Reading a greasy, acidic patch: questions and answers on a nanobody against a GFA family protein

What does this site ask of a binder? The target is a GFA family protein from Pseudomonadota, and the patch in question mixes two kinds of chemistry. Trp76, Leu93 and Pro95 make a greasy surface on its strands and loops, and Val141, Phe142 and Phe145 make another on a helix near its end. Acidic residues sit beside both: Glu75 by the first, Glu138 and Glu139 by the second. A binder has to cover the oily parts while giving the acids suitable partners.

The binder is a nanobody, and it meets this patch mainly with its second and third binding loops, CDR2 and CDR3. Structures and outcomes alike come from computer modelling, with a model's own judgement of the interface standing in for measurement, so whether any of these designs really binds is unknown.

Residues are numbered sequentially along each chain as shown, not by an antibody scheme. The starting design is the first current lead. A change is carried forward only if it is predicted to improve on the current lead; otherwise the lead stays as it was.

Target sequence: MSQTPSSQTSTSHSLSGHCLCGKVGLKSTSGALHAEACHCGMCRKWSGGPYLSVAAGTEVSFTGEENISRFSSSEWGERGFCKHCGSHLFYFLKPTGQYMVAAGLLDQESQLEMDQQIFIDKKPAYYAFSNNTENLTEEEVFAKFAP
Starting binder sequence: EVQLQASGGGLVQAGGSLRLSCAASGRTSIIKLYAWFRQAPGKEREFVTAILRKRDFTSYTDSVKGRFTISRDNAKNTVYLEMNSLKPEDTAVYYCATASNFAPFFFRREKYYNYWGQGTQVTVSS

Modelled complex:
């Protein structure tokens, strides 16, 4: 997975956060206060569960950037994590420059509203979220981007 | 509205090379992604390769990696496909297409693309 639609709202918010050990920080002024869960196999293998993330836009600044390890998980996607503590930081969509940051890093975590789950057809049966969310299969995600 | 004109097809011996061109006209500012698809006789149209108009990103189907190269000339609104080491299984009508956005995985589906060229025949004899 790791693909998300363009922002579902036009409201921009400041986001800030840091990894578990504090050696990497991030900030964005163009983020959204909406979290989504991605249930695709790649996200589950990387995160140990669904990847819960927040769109942070294309202009994300980092402190401690030398401590970020990056892994190209596909031709189009890059996953960043702290080399010291292992904290998952972001999925980066190379062709668009879009960052999807891990929701748990954010100082604004208490303000987040999870409103979408994508690739729900790929979710294993052993877990489920009780939140009222828009739940999209792969084909439903595609239909939002199809002409 | 975008119009696409593909050219450069022909008959070539196995191991040979061809260069396809696809010129875009009309509202070319909306183009974000160029792609080539192909359709062999009796088969469905399949993804071959794609390139972003303004970023350095390309993607290739596995069967053509290392043999085919996609490129673009944005001043001419033209995308190219250099085909080397051609095989009889590359025989197909080649179609260029454009999309106004980029989405991972989905850009390989033919229904992702807004505008299509008429196609150009490539025949590789053994």
């Amino acid at each position: 997975m790791s693909q998300t639609p363009s922002s579902q709202t036009s409201t921009s918010h400041s986001l800030s956060g840091h990894c578990l050990c504090g050696k990497v920080g991030l900030k964005s002024t163009s983020g959204a206060l909406h979290a989504e869960a991605c249930h695709c196999g790649m996200c589950r293998k990387w995160s140990g569960g669904p990847y819960l993330s927040v769109a942070a836009g294309t202009e994300v600044s980092f402190t401690g950037e030398e401590n970020i390890s990056r892994f190209s998980s596909s031709e189009w996607g890059e996953r960043g994590f702290c080399k010291h503590c292992g904290s998952h930081l972001f999925y980066f969509l190379k062709p668009t420059g879009q960052y999807m940051v891990a929701a748990g890093l954010l100082d604004q975590e208490s303000q987040l509203e999870m409103d979408q789950q994508i690739f729900i057809d790929k979710k294993p049966a052993y877990y489920a979220f009780s939140n009222n969310t828009e739940n999209l299969t792969e084909e439903e995600v595609f239909a939002k981007f199809a002409p | 509205e975008v119009q696409l004109q593909a050219s450069g097809g022909g008959l070539v011996q196995a191991g040979g090379s061809l260069r396809l061109s696809c010129a875009a006209s009309g509202r070319t500012s909306i183009i974000k992604l160029y792609a080539w698809f192909r359709q062999a006789p009796g088969k469905e149209r399949e993804f071959v390769t794609a390139i972003l108009r303004k970023r350095d990103f390309t993607s290739y189907t596995d069967s053509v990696k290392g043999r085919f190269t996609i490129s673009r000339d944005n001043a001419k609104n033209t995308v190219y496909l250099e085909m080397n080491s051609l095989k009889p299984e590359d025989t197909a009508v080649y179609y260029c297409a454009t999309a106004s956005n980029f989405a991972p995985f989905f850009f390989r589906r033919e229904k992702y693309y807004n505008y299509w060229g008429q196609g150009t025949q490539v025949t590789v004899s053994s």

Q: In CDR2, Phe57 lies against the target's Glu75, Trp76 and Pro95. In CDR3, Ala103 rests on the target's Phe145. Does changing Phe57 to Met and Ala103 to Thr together give this binder better predicted affinity for the target than the current lead has?

A: No, poorer predicted affinity. Met57 still touches Trp76 and Pro95 and adds Lys94, but it leaves Glu75; Thr103 keeps Phe145. Pro104 and Phe105 of the binder also lose Trp76. A flexible chain may cover this surface less well than a flat ring, though the trial cannot separate the two changes.

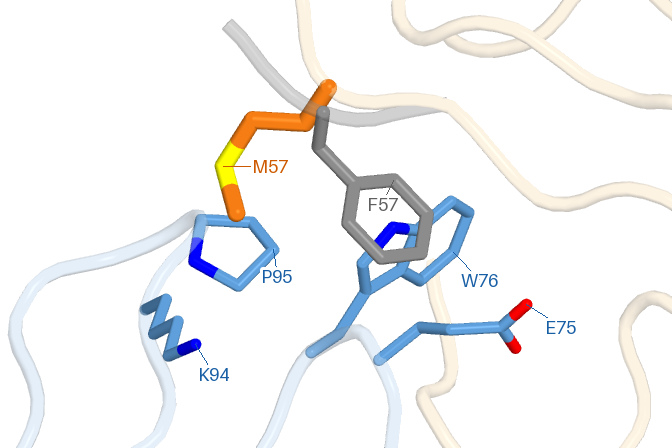
Close-up of Phe57 to Met, with the old side chain in gray, the new one in orange and the target's Glu75, Trp76, Lys94 and Pro95 in blue. These views use one predicted model apiece and draw its polar contacts as dashes; the text counts only contacts that most of the models share.

Q: Leu52 in CDR2 touches the target's Pro95, and Phe102 in CDR3 touches Trp76 and Pro95. If the binder carried Leu52 to Tyr and Phe102 to Lys, would its predicted binding to the target get stronger?

A: No, it is predicted to weaken instead, and by a wide margin. The model finds no placement reliable enough to read new contacts from. A charged Lys is probably a poor stand-in for a ring on a greasy surface, but Tyr52 could equally be the cause.

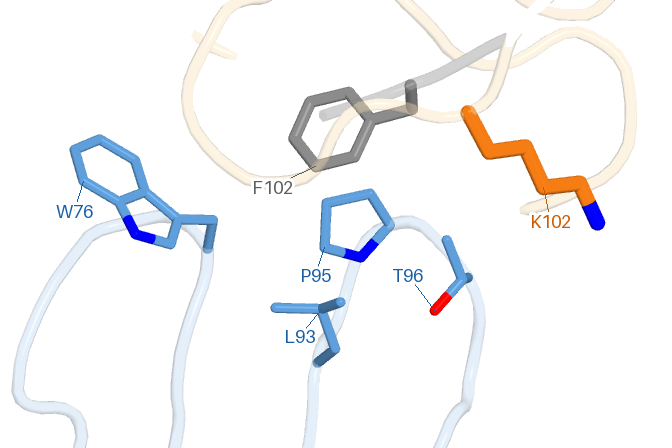
Close-up of Phe102 to Lys, with the target's Trp76, Leu93, Pro95 and Thr96.

Q: Phe106 in CDR3 reaches the target's helix, touching Glu138, Val141, Phe142 and Phe145. Will Phe106 to Trp let the binder engage the target more strongly, as modelled?

A: No, less strongly, by the model's estimate. Trp106 holds on to Phe142 alone. Tyr112 gains a hydrogen bond to the backbone of Phe145 and a contact with Ala146, but Arg109 loses its salt bridge with Glu138 and its packing on Phe142, and Arg55 loses its hydrogen bond to the backbone of Pro95. The larger ring system is probably too big for the space Phe106 fills.

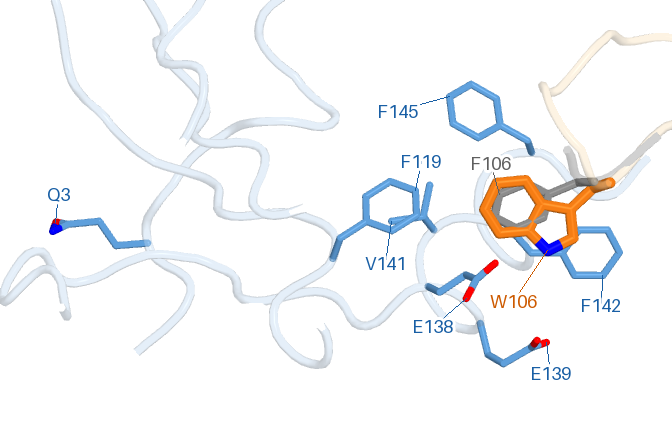
Close-up of Phe106 to Trp, with the target's Gln3, Phe119, Glu138, Glu139, Val141, Phe142 and Phe145.

Q: Phe107 in CDR3 packs against the target's Trp76. Does Phe107 to Asp give this binder better predicted affinity than the current lead has?

A: No, far poorer predicted affinity. No dependable pose emerges, so Asp107 has no contacts to report. The likely reason is that a small, negatively charged side chain cannot replace a ring against Trp76.

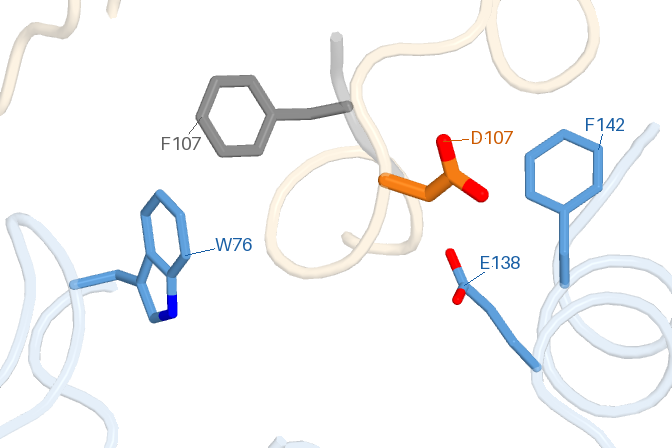
Close-up of Phe107 to Asp, laid onto the earlier design's pose, with the target's Trp76, Glu138 and Phe142.

Q: Leu52 to Tyr now comes alone, at the CDR2 position that touches the target's Pro95. If the binder carried it, would its predicted binding get stronger?

A: No, it is predicted to weaken a great deal. Once more the modelled placement is too uncertain to read. Tyr is much bulkier than Leu, and it may not fit beside Pro95. This change is harmful in the model by itself, so the earlier pairing says little about Lys102.

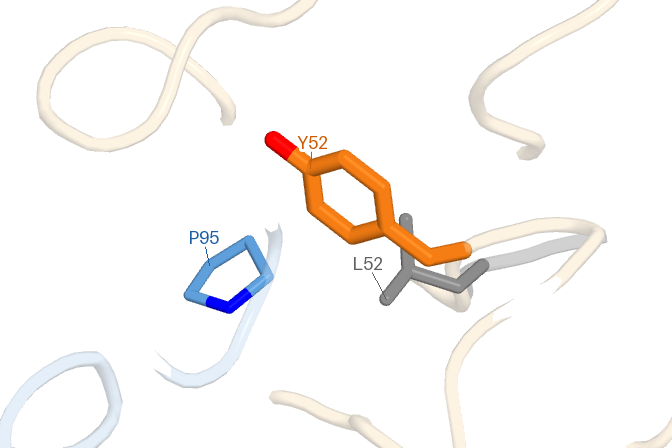
Close-up of Leu52 to Tyr, with the target's Pro95.

Q: Two CDR3 residues change together. Arg108 forms a salt bridge with the target's Glu75, and Tyr112 packs on Phe142 and Phe145. Will Arg108 to Trp with Tyr112 to Arg let the binder engage the target more strongly, as modelled?

A: No, much less strongly, according to the prediction. The model cannot place this variant with confidence. Trp108 has no charge to pair with Glu75, and Arg112 puts a charge where a ring had met two Phe residues. Either could be to blame.

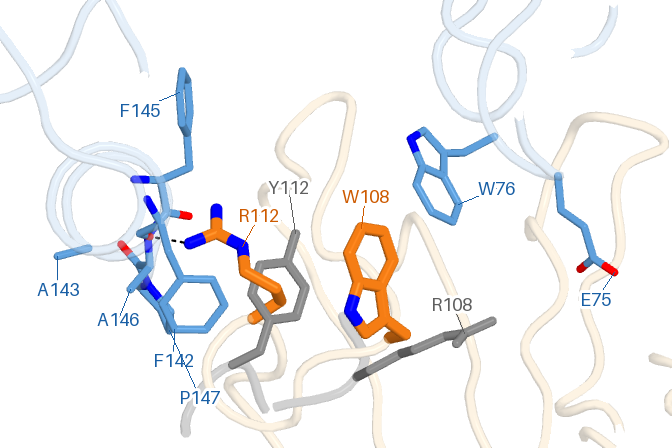
Close-up of Tyr112 to Arg and Arg108 to Trp, with the target's Glu75, Trp76, Phe142, Ala143, Phe145, Ala146 and Pro147.

Q: Phe105 in CDR3 touches the target's Met1 and Trp76. Does Phe105 to Glu give this binder better predicted affinity than the current lead has?

A: No, poorer predicted affinity. The contacts of Glu105 cannot be trusted in this model. Swapping a greasy ring for a charged side chain probably gives up packing on Met1 and Trp76.

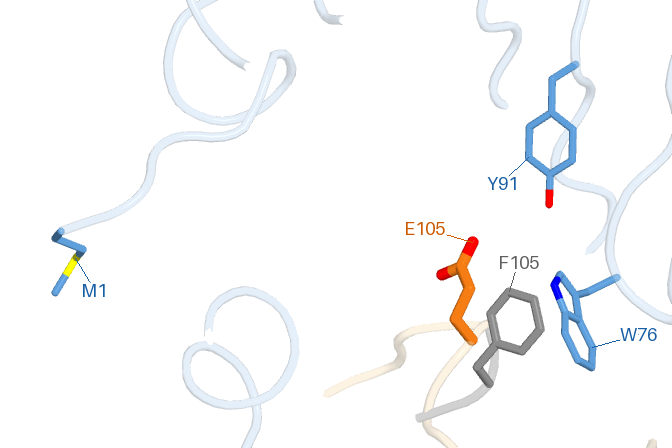
Close-up of Phe105 to Glu, with the target's Met1, Trp76 and Tyr91.

Q: Pro104 in CDR3 packs on the target's Trp76 and Leu93, while Tyr112 packs on Phe142 and Phe145. If the binder carried Pro104 to Leu and Tyr112 to Phe, would its predicted binding get stronger?

A: No, it is expected to weaken severely. There is no reliable pose to interpret. Leu is greasy like Pro but far more flexible, which may unsettle the loop; still, the trial does not show which change does the damage.

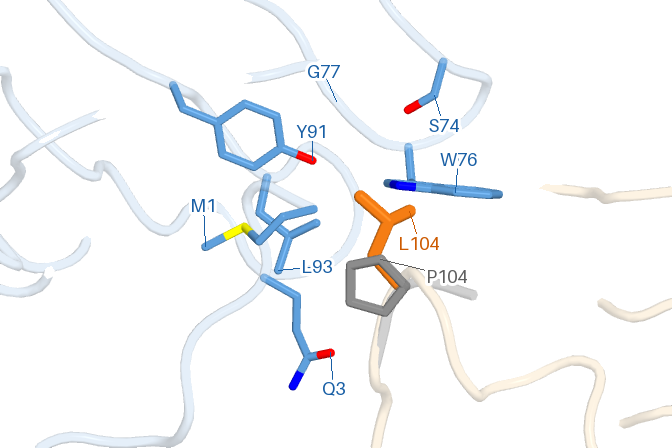
Close-up of Pro104 to Leu, laid onto the earlier design's pose, with the target's Met1, Gln3, Ser74, Trp76, Gly77, Tyr91 and Leu93.

Q: In CDR2, Arg55 packs on the target's Pro95 and hydrogen-bonds to its backbone, and Phe57 covers Glu75, Trp76 and Pro95. Will Arg55 to Ile with Phe57 to Leu let the binder engage the target more strongly, as modelled?

A: No, far less strongly, the model suggests. Neither new side chain can be placed with any certainty. Ile cannot make the hydrogen bond that Arg55 made, and Leu has no ring to spread over Trp76. The two effects remain tangled.

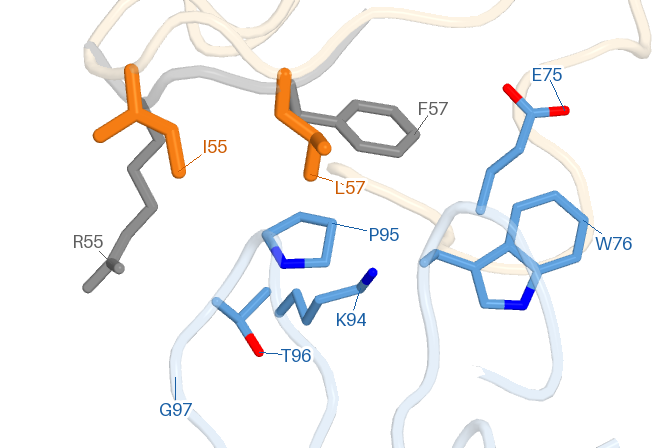
Close-up of Phe57 to Leu and Arg55 to Ile, laid onto the earlier design's pose, with the target's Glu75, Trp76, Lys94, Pro95, Thr96 and Gly97.

Q: Lys111 in CDR3 lays its side chain against the target's Phe142. Does Lys111 to Thr give this binder better predicted affinity than the current lead has?

A: No, much poorer predicted affinity. The new pose is not firm enough to say what Thr111 touches. Thr is shorter and uncharged, so it may no longer cover Phe142, although losing one contact hardly seems enough to explain so large a drop.

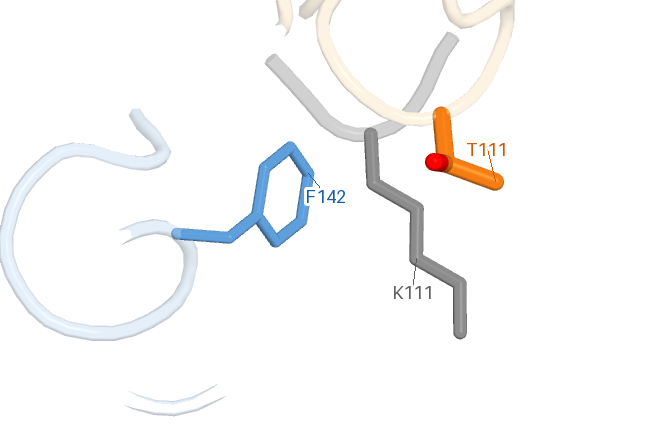
Close-up of Lys111 to Thr, with the target's Phe142.

Q: Phe57 in CDR2, still touching the target's Glu75, Trp76 and Pro95, changes again. If the binder carried Phe57 to Trp, would its predicted binding get stronger?

A: Yes, it is predicted to get stronger, and the change joins the current lead. Trp57 keeps all three contacts and adds a hydrogen bond to the backbone of Glu75, while Arg55 gains one to the backbone of Lys94. A wide aromatic side chain that can also hydrogen-bond seems to suit this spot.

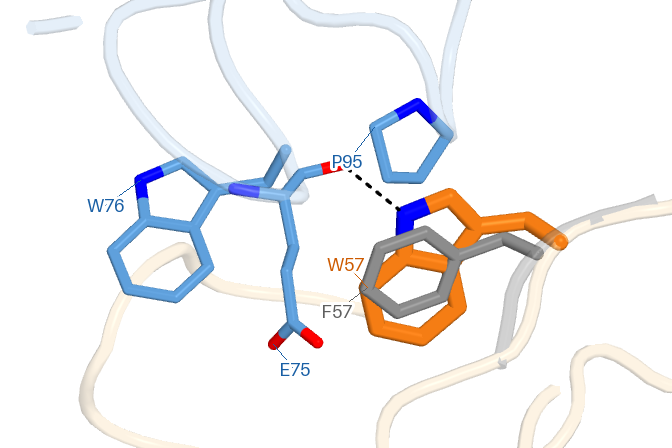
Close-up of Phe57 to Trp, with the target's Glu75, Trp76 and Pro95.

Q: Pro104 in CDR3 sits on the target's Trp76 and Leu93. Will Pro104 to Tyr let the binder engage the target more strongly, as modelled?

A: No, far less strongly, in the model's view. Tyr104 keeps both contacts and adds Gln3, yet its neighbours suffer: Arg55 loses its bond to the backbone of Lys94, Phe102 leaves Trp76, and Phe106 leaves Glu138. The bulk of Tyr probably pushes the surrounding contacts out of place.

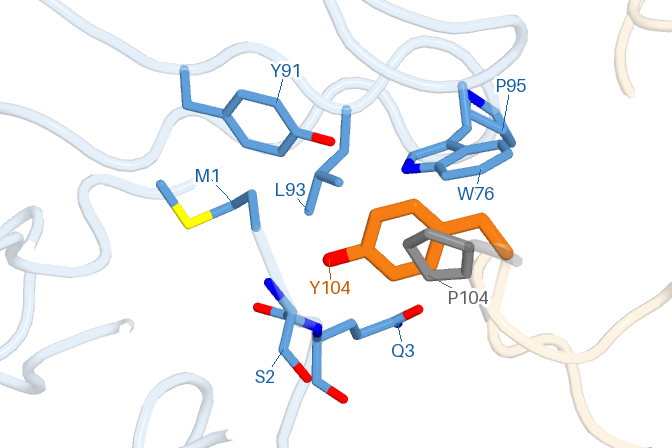
Close-up of Pro104 to Tyr, with the target's Met1, Ser2, Gln3, Trp76, Tyr91, Leu93 and Pro95.

Q: Leu52 in CDR2 still touches the target's Pro95. Does Leu52 to Val give this binder better predicted affinity than the current lead has?

A: Yes, better predicted affinity, and Val52 is carried forward with Trp57. Val52 keeps Pro95. Arg55 moves from Pro95 to Gly97, and Asn101 gains Phe145, while Lys65 loses a salt bridge with Glu75 and Phe106 loses Phe145. A smaller greasy side chain may simply fit better here, since the contacts point both ways.

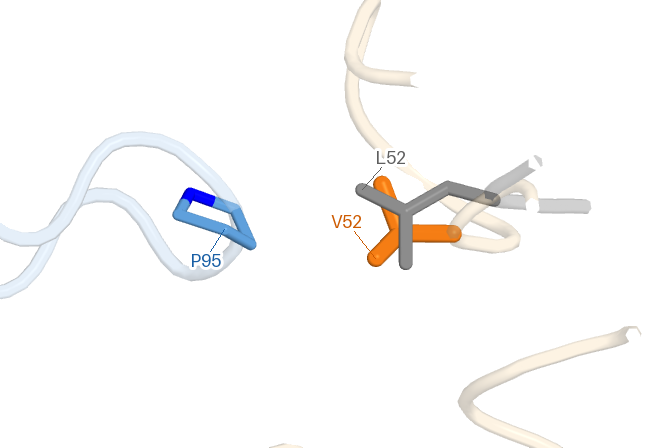
Close-up of Leu52 to Val, with the target's Pro95.

Q: Ala103 in CDR3 touches the target's Phe145. If the binder carried Ala103 to Arg, would its predicted binding get stronger?

A: No, it is predicted to stay about the same, so Ala103 remains. Arg103 still packs on Phe145. Lys111 gains Phe142 as Asn101 loses Phe145, a trade that may roughly cancel out.

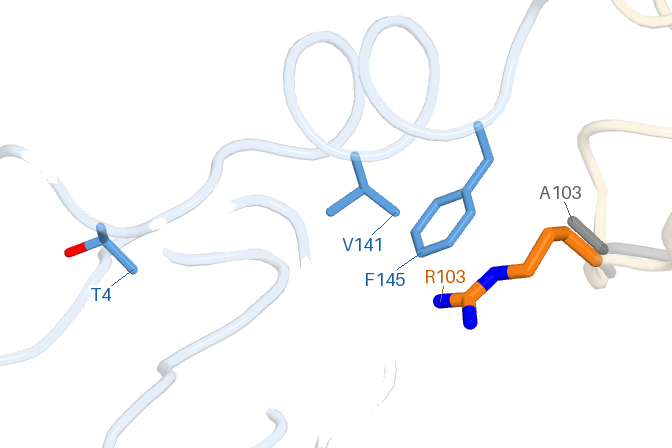
Close-up of Ala103 to Arg, with the target's Thr4, Val141 and Phe145.

Q: Phe107 in CDR3 packs on the target's Trp76. Will Phe107 to Leu let the binder engage the target more strongly, as modelled?

A: No, much less strongly, by prediction. Leu107 finds no lasting contact, and Phe102 loses both Trp76 and Leu93. New contacts by Trp57, Pro104 and Phe105 with Lys94, Pro95 and Phe119 do not make up for it. Leu is greasy but has no ring, so aromaticity probably matters here.

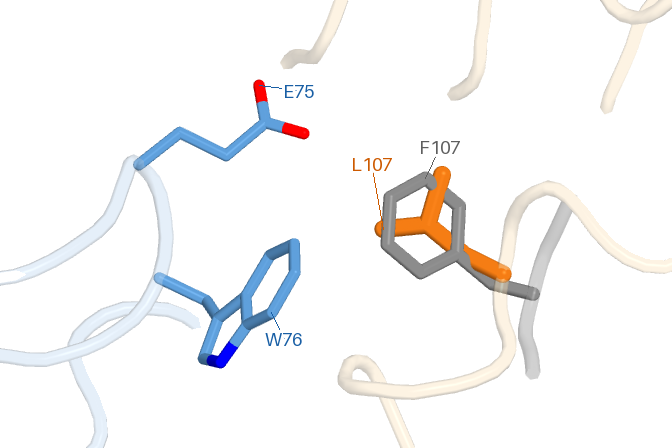
Close-up of Phe107 to Leu, with the target's Glu75 and Trp76.

Q: In CDR3, Phe105 packs on the target's Trp76 and Tyr112 on Phe142 and Phe145. Does changing Phe105 to Glu and Tyr112 to Phe together give this binder better predicted affinity than the current lead has?

A: Yes, better predicted affinity, and both changes join the current lead. Glu105 still touches Trp76, and Phe112 keeps both Phe residues. Arg108 now also packs on Trp76, and Lys111 on Phe142. Phe112 is the greasier side chain for a greasy spot, but the credit cannot be divided. Glu105 did poorly alone in the starting design, so its effect may depend on its surroundings.

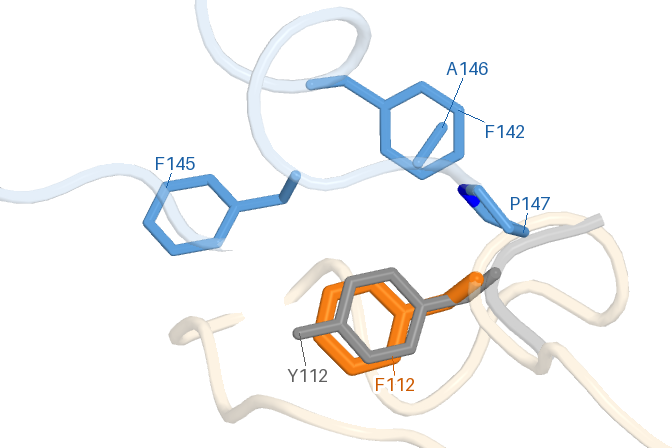
Close-up of Tyr112 to Phe, with the target's Phe142, Phe145, Ala146 and Pro147.

Q: Tyr113 in CDR3 sits at the edge of the interface, only just within reach of the target's Pro147. If the binder carried Tyr113 to Thr, would its predicted binding get stronger?

A: No, it is predicted to weaken sharply. Thr113 is just as marginal to Pro147, and the one recorded loss is Arg108's packing on Trp76. The contacts do not explain so large a drop; Tyr113 may help hold the loop in shape.

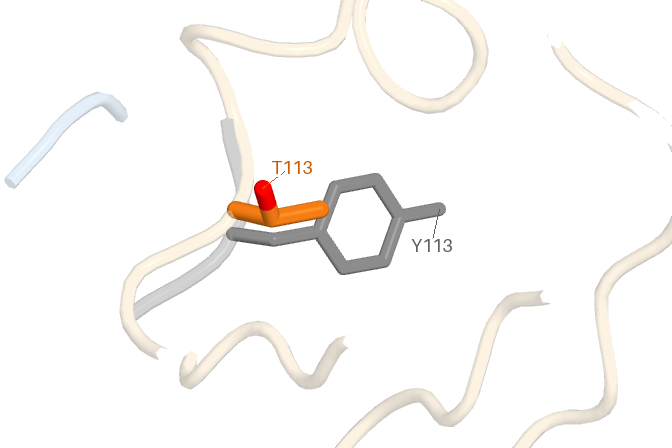
Close-up of Tyr113 to Thr, where no target residue is close enough to be drawn.

Q: Phe112 in CDR3 packs on the target's Phe142 and Phe145. Will Phe112 to Arg let the binder engage the target more strongly, as modelled?

A: No, less strongly, on the model's reckoning. Arg112 hydrogen-bonds to the backbone of Phe145 and packs on that residue, but it gives up Phe142. Pro104 gains Thr4, while Phe106 loses Val141, Arg108 loses Trp76, and Arg109 loses its salt bridge with Glu138. A charged side chain is probably a poorer match for this greasy spot.

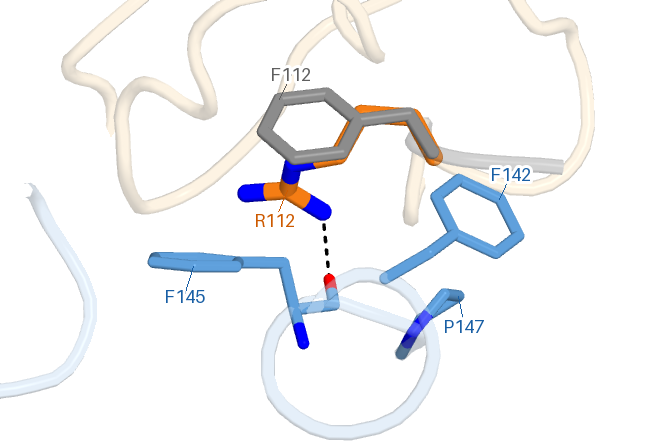
Close-up of Phe112 to Arg, with the target's Phe142, Phe145 and Pro147.

The overall best is therefore the lead carrying Val52, Trp57, Glu105 and Phe112, which is predicted to do far better than the starting design.

Final binder sequence: EVQLQASGGGLVQAGGSLRLSCAASGRTSIIKLYAWFRQAPGKEREFVTAIVRKRDWTSYTDSVKGRFTISRDNAKNTVYLEMNSLKPEDTAVYYCATASNFAPEFFRREKFYNYWGQGTQVTVSS

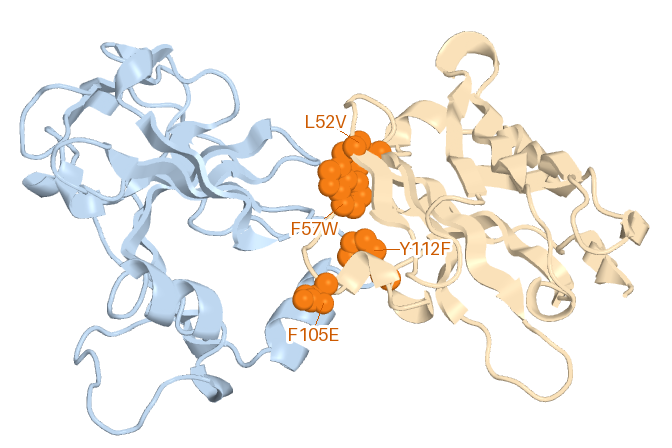
The whole final complex, with the target in pale blue, the binder in pale orange and the side chains that differ from the start as orange spheres.

What does this target want from a binder? Around Trp76 and Pro95, the predictions favor a broad aromatic at position 57, with Trp ahead of Phe; Met and Leu did worse, though only in company with other changes. Position 52 favors a small greasy side chain, Val over Leu, and Tyr is best avoided. Position 107 favors Phe, since both Asp and Leu were costly. Position 104 favors Pro: Tyr fared badly alone, and Leu did so in a pair.

On the helix, the predictions favor Phe over Trp at 106 and Phe over Arg at 112. Lys111 is worth keeping, and so is Tyr113, for reasons its contacts do not show. Position 103 looks tolerant, as Arg made little difference. Glu105 is favored only alongside Phe112 in the improved lead, so it is no general rule.

For the acids, Arg108 pairs with Glu75, and Arg109 with Glu138 and Glu139. Keeping these charges is sensible, but Arg108 was replaced only alongside another change and Arg109 never was, so that advice rests mostly on their modelled contacts.